Side-chain swaps in a minibinder against a DUF4232 domain-containing protein

Target sequence, from the Actinomadura luteofluorescens protein: MLAASLSGLDAGAGNRYVTLTLTNKSGKHCRTGGWAGLQLSGAAGRIPTKVFREGTARTIVIPNGGRAYARLHWAVVPADDETGTTCEPVADTLKVIPPNQTEAVSAMWKYGPVCQHGEIRLTPLATTPPA

Starting minibinder, 74 residues: DGTLYRATAKNLKTGKTKTAYILFHKDFEEPLVQVEKDGLLVFVNVTDYKPGKTIIFEDGKNKYIVYEKELEKV

Structure prediction before any mutation:
């Protein structure tokens, strides 16, 4: 129903940002809003992930073929208890549960390790791309 | 595939209750907590999770507790 993709890597000063795009392929309007569920995953299964949802949820409508956007923000500075100079294992997939749904969709993860035990800050879905 | 449960969540400050929904999914390490806003279920922040016992979440400036023993499968 919704397809997930990631793009728009913005990197600097130990911080990383990408845009999550949900594309409505259902053939109908999709009424949605708020934050997705997120889980990093790799060949060995789940990778530590902790989502901090920021901002205020708003109801939006995504027309068929339309898109909604959220911004993910994480650190590449290891926590004290992360091994060596590396952080958590590197994911190859982000699993996403769109708001008001119970099934996950997947997006390719090409952005390296998520430090601080997988902490990701996430904005609500909006109809305009993040700045 | 996730499994959705209905919960009676209790406001930690006022004791007032409201309905929340808890989604457990095998691929996700934390339960996903949803509250109703404008006819949609919207995920909110889980601030504390004691597996098999309690889930604490935020909705706006309010914190709520859910007891896992009291969940009802939807």
């Amino acid at each position: 129903m919704l397809a997930a993709s990631l793009s728009g890597l913005d990197a600097g000063a130990g911080n990383r940002y990408v845009t999550l795009t949900l594309t409505n392929k259902s053939g109908k309007h999709c009424r949605t809003g708020g934050w997705a569920g997120l889980q990093l995953s790799g060949a060995a299964g789940r990778i530590p992930t902790k989502v901090f949802r920021e901002g205020t949820a708003r109801t939006i409508v995504i027309p068929n073929g339309g898109r909604a956007y959220a911004r993910l923000h994480w650190a590449v500075v290891p926590a004290d208890d992360e091994t060596g100079t590396t952080c958590e294992p590197v994911a190859d997939t982000l699993k996403v549960i769109p708001p008001n749904q119970t099934e996950a969709v997947s997006a390719m993860w090409k952005y390296g390790p998520v430090c601080q035990h997988g902490e990701i800050r996430l904005t609500p879905l909006a109809t305009t791309p993040p700045a | 595939d996730g499994t959705l449960y209905r919960a009676t969540a209790k406001n930690l400050k006022t004791g007032k209750t409201k309905t929340a929904y808890i989604l457990f999914h095998k691929d996700f390490e934390e339960p996903l907590v949803q509250v109703e806003k404008d006819g949609l279920l919207v995920f909110v922040n889980v601030t504390d999770y004691k597996p098999g016992k309690t889930i604490i979440f935020e909705d706006g400036k309010n914190k709520y507790i859910v007891y896992e023993k009291e969940l009802e499968k939807v």

The site combined target strands bearing R31, G37 to Q39, T49 to R53 and K95 to I97 with nearby loops, notably P98 to A104. The binder met it mainly through its loop at residues 25 to 30 and the stretch from 38 to 46, which includes its fourth strand. All structures and binding changes described here were computed, and none was checked by experiment. Each mutant was compared with the parent sequence, meaning the best design up to that point.

The mutant with D1->K and F28->N behaved as a severely compromised binder in the prediction and could not be placed reliably on the target. Binder D1 had sat near the like-charged target E103, while F28 had rested against target G37, L38, Q39, K95, I97 and A104. Trading that broad ring for a small amide was the likelier cause.

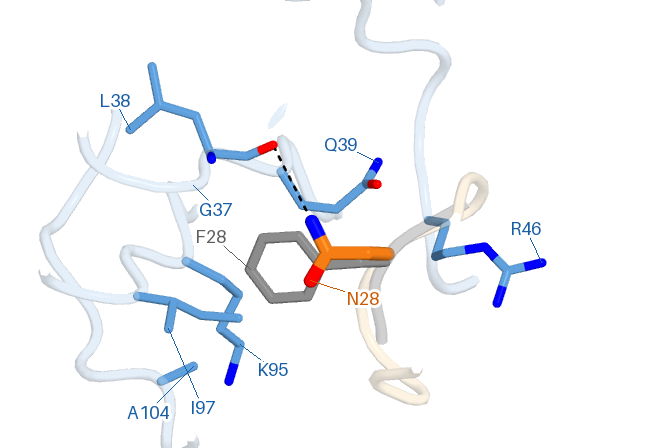
F28->N near target G37, Q39, K95 and I97, with the old side chain gray, the new one orange and target residues blue. Only one of the repeated predictions is pictured each time, with dashes for its possible hydrogen bonds; a bond that most other predictions lack is treated as absent in the text.

When L40->N and V44->A were introduced, predicted binding weakened. On the fourth strand, binder L40 had lain against target R31, T32 and T59. Asparagine hydrogen-bonded to R31 but lost T32, perhaps a poor exchange for nonpolar contact. Binder residue 44 only grazed target R53 in either form.

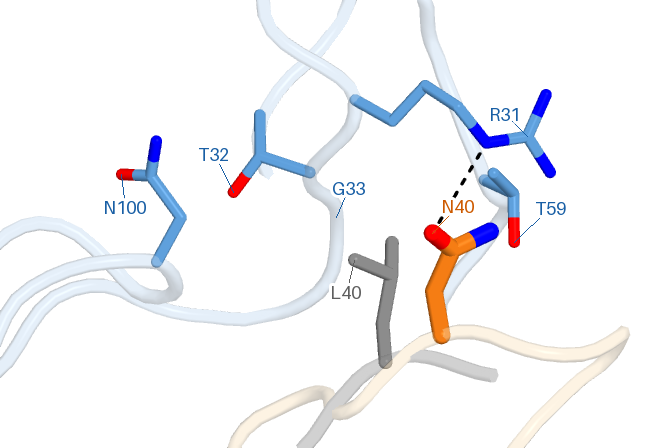
L40->N near target R31, T32 and T59.

Modelled binding after K10->I was better than that of the parent sequence, and the swap was kept. Neither side chain, on the binder's first strand, held a steady target contact. Isoleucine suits strands and may have steadied the fold, but the interface offered no explanation.

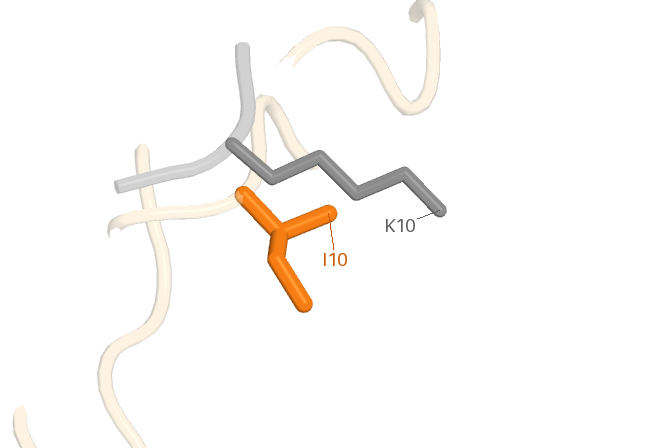
K10->I, with no target residue near enough to draw.

For D27->E, D38->E and F43->W, the computed call was sharply lower binding. Binder residue 27 kept its salt bridge to target K95, but residue 38 lost its backbone hydrogen bond to target R31. Binder F43 had contacted target A36, G37, R53, I97 and P99. The bulkier tryptophan settled against W35 and P99 and hydrogen-bonded to the P98 and P99 backbone, suggesting that it did not fit the original seat.

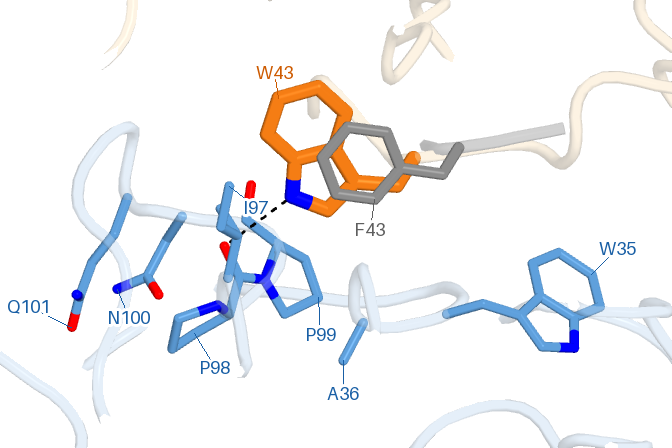
F43->W near target W35, I97, P98 and P99.

G2->D with F43->M was predicted to make the binder less potent. Aspartate lost the backbone hydrogen bond between binder G2 and target T102. Methionine lay along target W35, A36 and G37, giving up R53, I97 and P99. Either loss could have mattered.

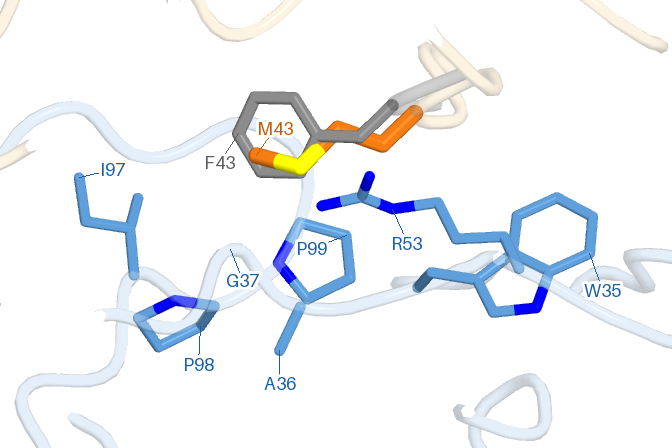
F43->M near target W35, A36, G37 and I97.

The mutant with F28->N and F43->L behaved as a much poorer binder in the model, with no dependable docked position. Both binder rings that had flanked target I97 were gone. F28->N had now appeared twice with this result, so the leucine could not be judged separately.

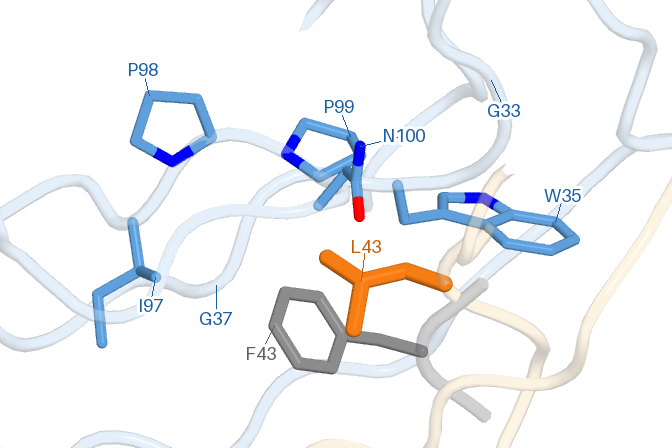
F43->L near target W35, G37, I97 and P99.

When L40->T, V44->T and V46->W were introduced, computed binding fell. Like asparagine, threonine at binder position 40 hydrogen-bonded to target R31 and lost T32. Binder T44 made only glancing contacts, and W46 lost the backbone hydrogen bond to target K50. The salt bridge from binder E30 to K50 also disappeared, leaving several possible causes.

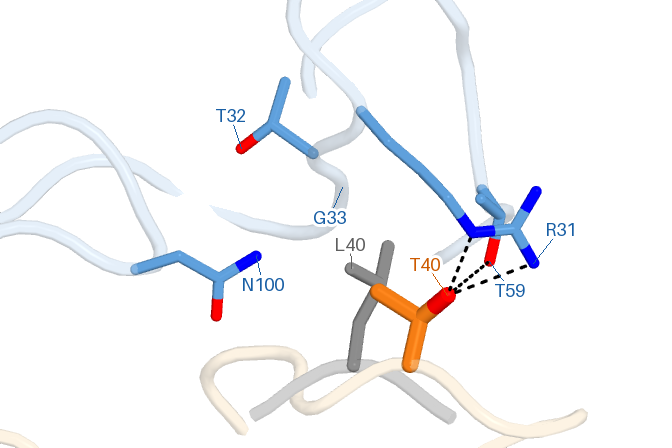
L40->T near target R31, T32 and T59.

Predicted binding after L23->M and T47->L exceeded that of the parent sequence, and both were carried forward. On the binder's second strand, methionine touched target I97 and T102 just as leucine had, while residue 47 on the fifth strand had no steady target contact. Binder D38 gained a salt bridge to target R31, hinting at an indirect effect that could not be assigned to either swap.

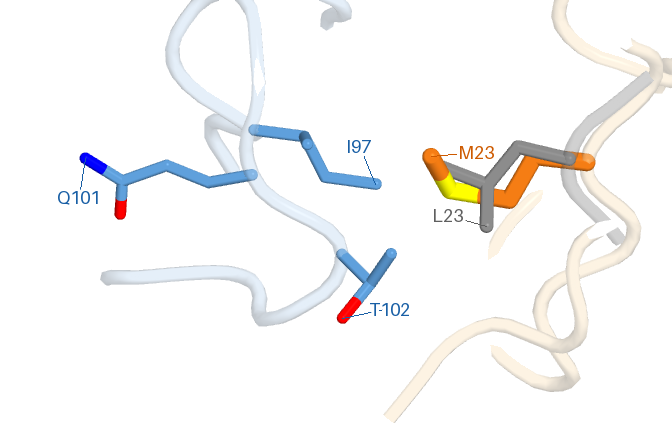
L23->M near target I97, Q101 and T102.

The call for L40->S, N45->E and V46->E was a steep drop in predicted binding, and the model found no trustworthy arrangement. Binder L40 had covered target R31, T32, T59 and N100, which serine was probably too small to do. Binder N45 had touched target F52 and hydrogen-bonded to the R53 backbone, and V46 had bonded through its backbone to target K50.

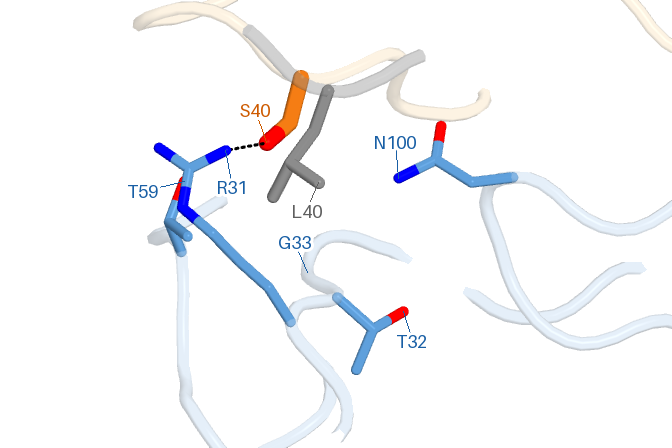
L40->S near target R31, T32, T59 and N100.

M23->L, F24->Y and Q34->A made the binder far more potent in the prediction, and this mutant became the parent sequence. The restored binder L23 still met target I97 and T102, residue 24 had no steady target contact, and alanine removed a faint contact with target N100. Nearby, binder H25 gained target A104 and E29 settled against target Q39, while other contacts lapsed. These shifts did not explain so large a gain.

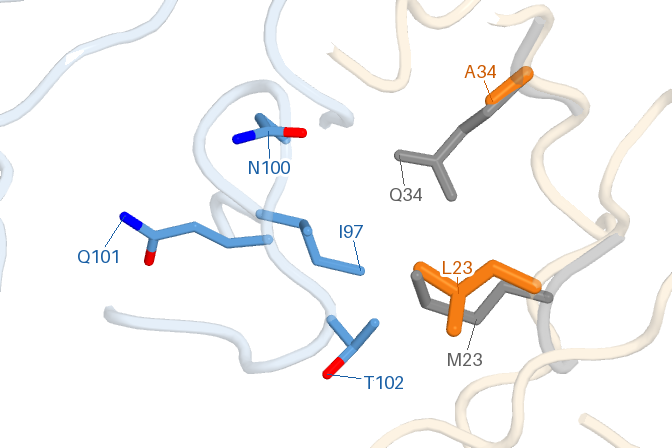
M23->L and Q34->A near target I97, N100 and T102.

The E30->Q mutant was modelled as equivalent to the parent sequence, which was retained. Glutamine gave up the salt bridge from this binder loop to target K50 and merely brushed the lysine. The charge pair apparently added little, as is common where water competes for both partners.

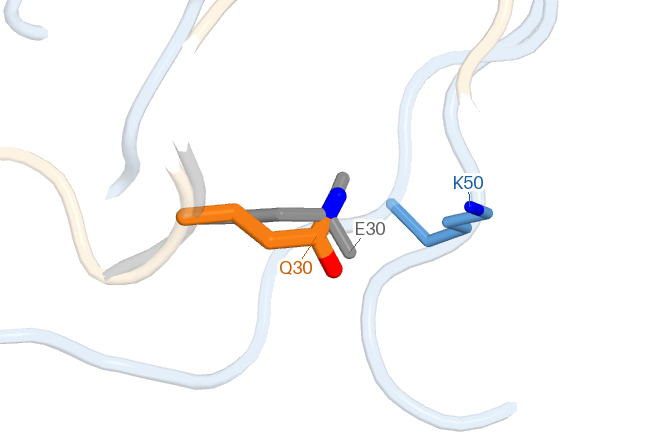
E30->Q near target K50.

When E29->M was introduced, predicted binding was essentially unchanged, and the swap was not kept. Methionine lost the hydrogen bond to the target T49 backbone but still lay against target Q39 and P48 and also reached R46. The binder's backbone bond to Q39 survived, so the carboxylate seemed dispensable.

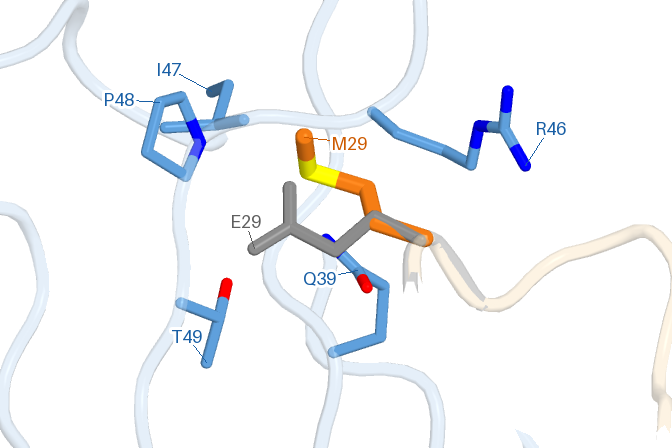
E29->M near target Q39, R46, P48 and T49.

Computed binding after E29->Q and N45->Y was far worse than that of the parent sequence. Binder Q29 kept the hydrogen bonds to target Q39 and T49, though it left P48. Tyrosine lost the bond from binder N45 to the target R53 backbone and lay against K50 and F52, while binder F43 also lost R53. Since position 29 had tolerated methionine, the tyrosine was the stronger suspect.

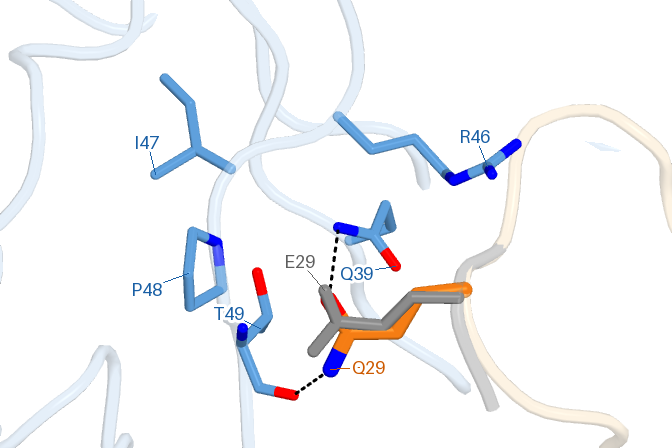
E29->Q near target Q39, P48 and T49.

For F43->Y, the predicted call was flat, and phenylalanine stayed. Tyrosine kept target I97 and hydrogen-bonded to the Q101 backbone, but lost R53 and P99. The new bond may have offset the lost packing.

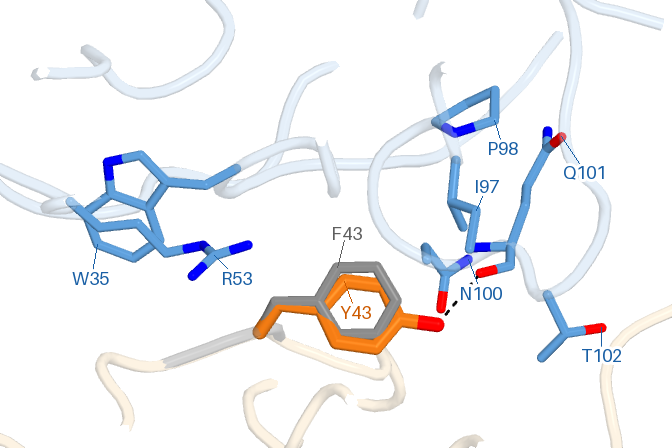
F43->Y near target R53, I97 and Q101.

V46->E left the binder about equally potent in the model and was set aside. The hydrogen bond to target K50 came from the binder's backbone and survived, although binder E30 lost its salt bridge. This suggested that L40->S or N45->E had driven the earlier drop in the mutant containing all three.

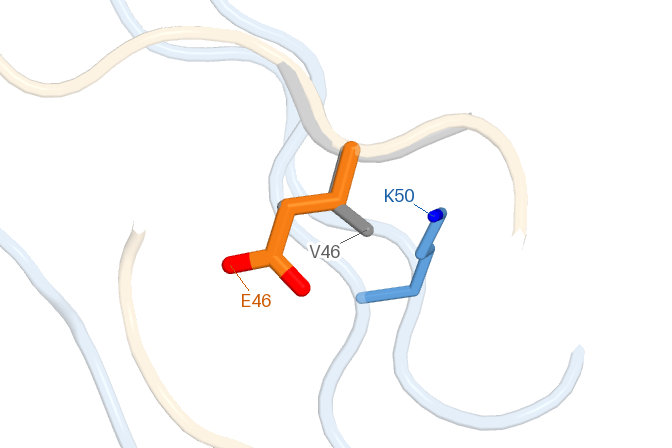
V46->E near target K50.

The F28->M mutant was predicted to behave like the parent sequence and was not adopted. Methionine held target L38, Q39 and I97 while losing G37 and K95. Set beside the asparagine mutants, this implied that the position needed nonpolar bulk more than an aromatic ring.

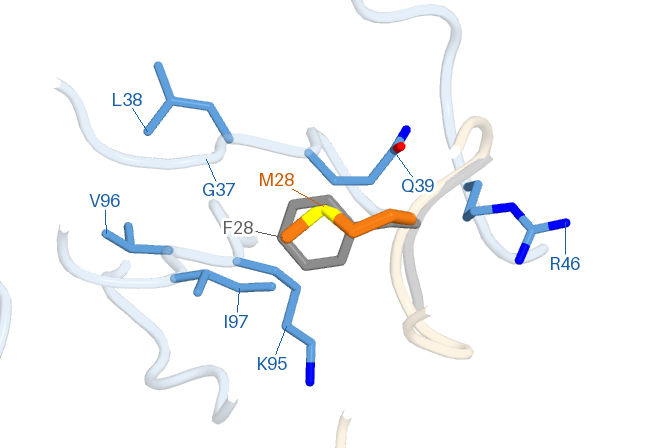
F28->M near target L38, Q39 and I97.

When L40->E, L47->T and K69->D were introduced, modelled binding weakened. Binder E40 formed a salt bridge to target R31 but lost T32, T59 and N100. Binder D38 lost its own bridge to R31, and L41 its backbone pairing with N100, so the new charge may simply have displaced existing bonds. Binder positions 47 and 69 had no steady target contact, but undoing the earlier leucine could also have contributed.

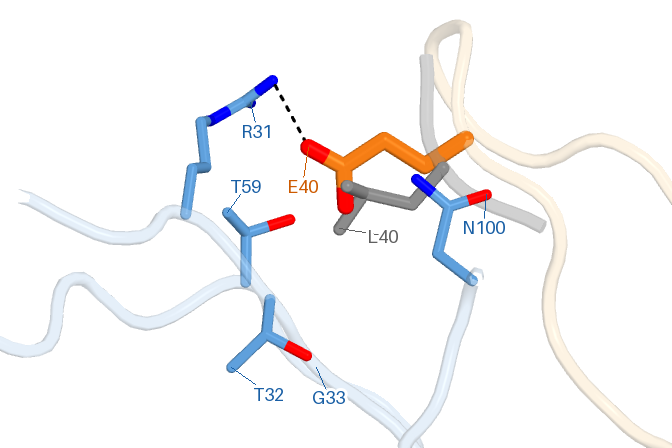
L40->E near target R31, T32, T59 and N100.

Predicted binding after E30->L was on par with that of the parent sequence, which again stood. Leucine only skimmed target T49, further evidence that the salt bridge to target K50 was expendable.

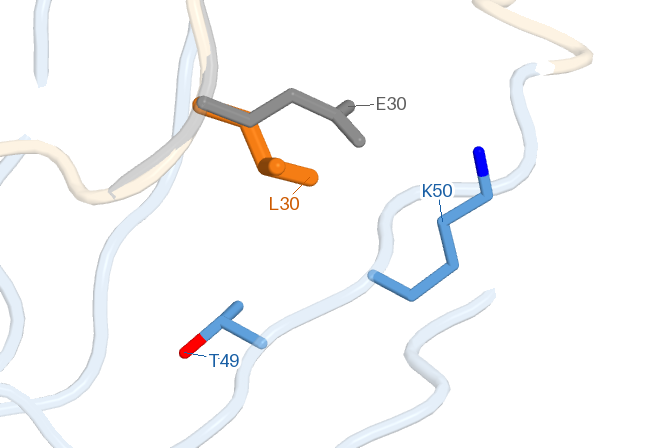
E30->L near target T49 and K50.

The computed call for K18->I with V46->L was no real change, and neither was kept. Binder residue 18, on the second strand, had no steady target contact, and L46 preserved the backbone hydrogen bond to target K50.

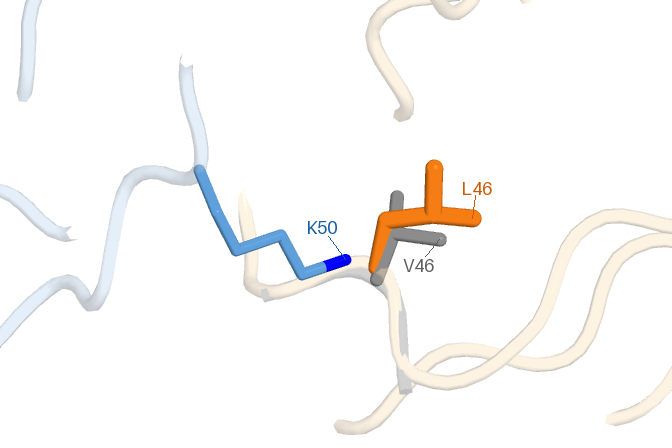
V46->L near target K50.

The best design overall carried K10->I, F24->Y, Q34->A and T47->L. It was predicted to bind far better than the start, with a confidently modelled interface, although none of these new side chains steadily touched the target.

Final sequence: DGTLYRATAINLKTGKTKTAYILYHKDFEEPLVAVEKDGLLVFVNVLDYKPGKTIIFEDGKNKYIVYEKELEKV

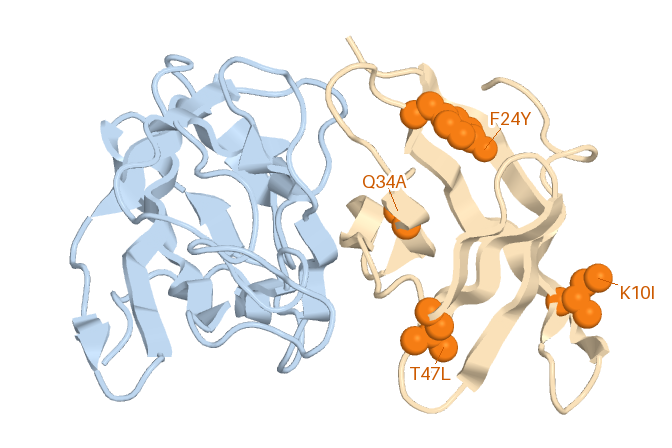
The final complex, with the target pale blue, the binder pale orange and side chains that differ from the start as orange spheres.

For this target, the predictions favored nonpolar cover around target I97: leucine at binder position 23, phenylalanine or methionine at 28, and phenylalanine or tyrosine at 43. They also favored binder L40 across target R31, T32 and T59, with D38 paired to R31, and the small amide of binder N45 at the target R53 backbone. Binder positions 29, 30 and 46 tolerated varied side chains, with 29 and 46 keeping their backbone bonds in the neutral mutants.

The predictions argued against asparagine at binder position 28, polar or charged residues at 40, tryptophan, methionine or leucine at 43, and glutamate or tyrosine at 45, though each was tried only alongside other swaps. Overall, they favored preserving the nonpolar contacts and backbone hydrogen bonds and seeking gains in the binder positions that support them.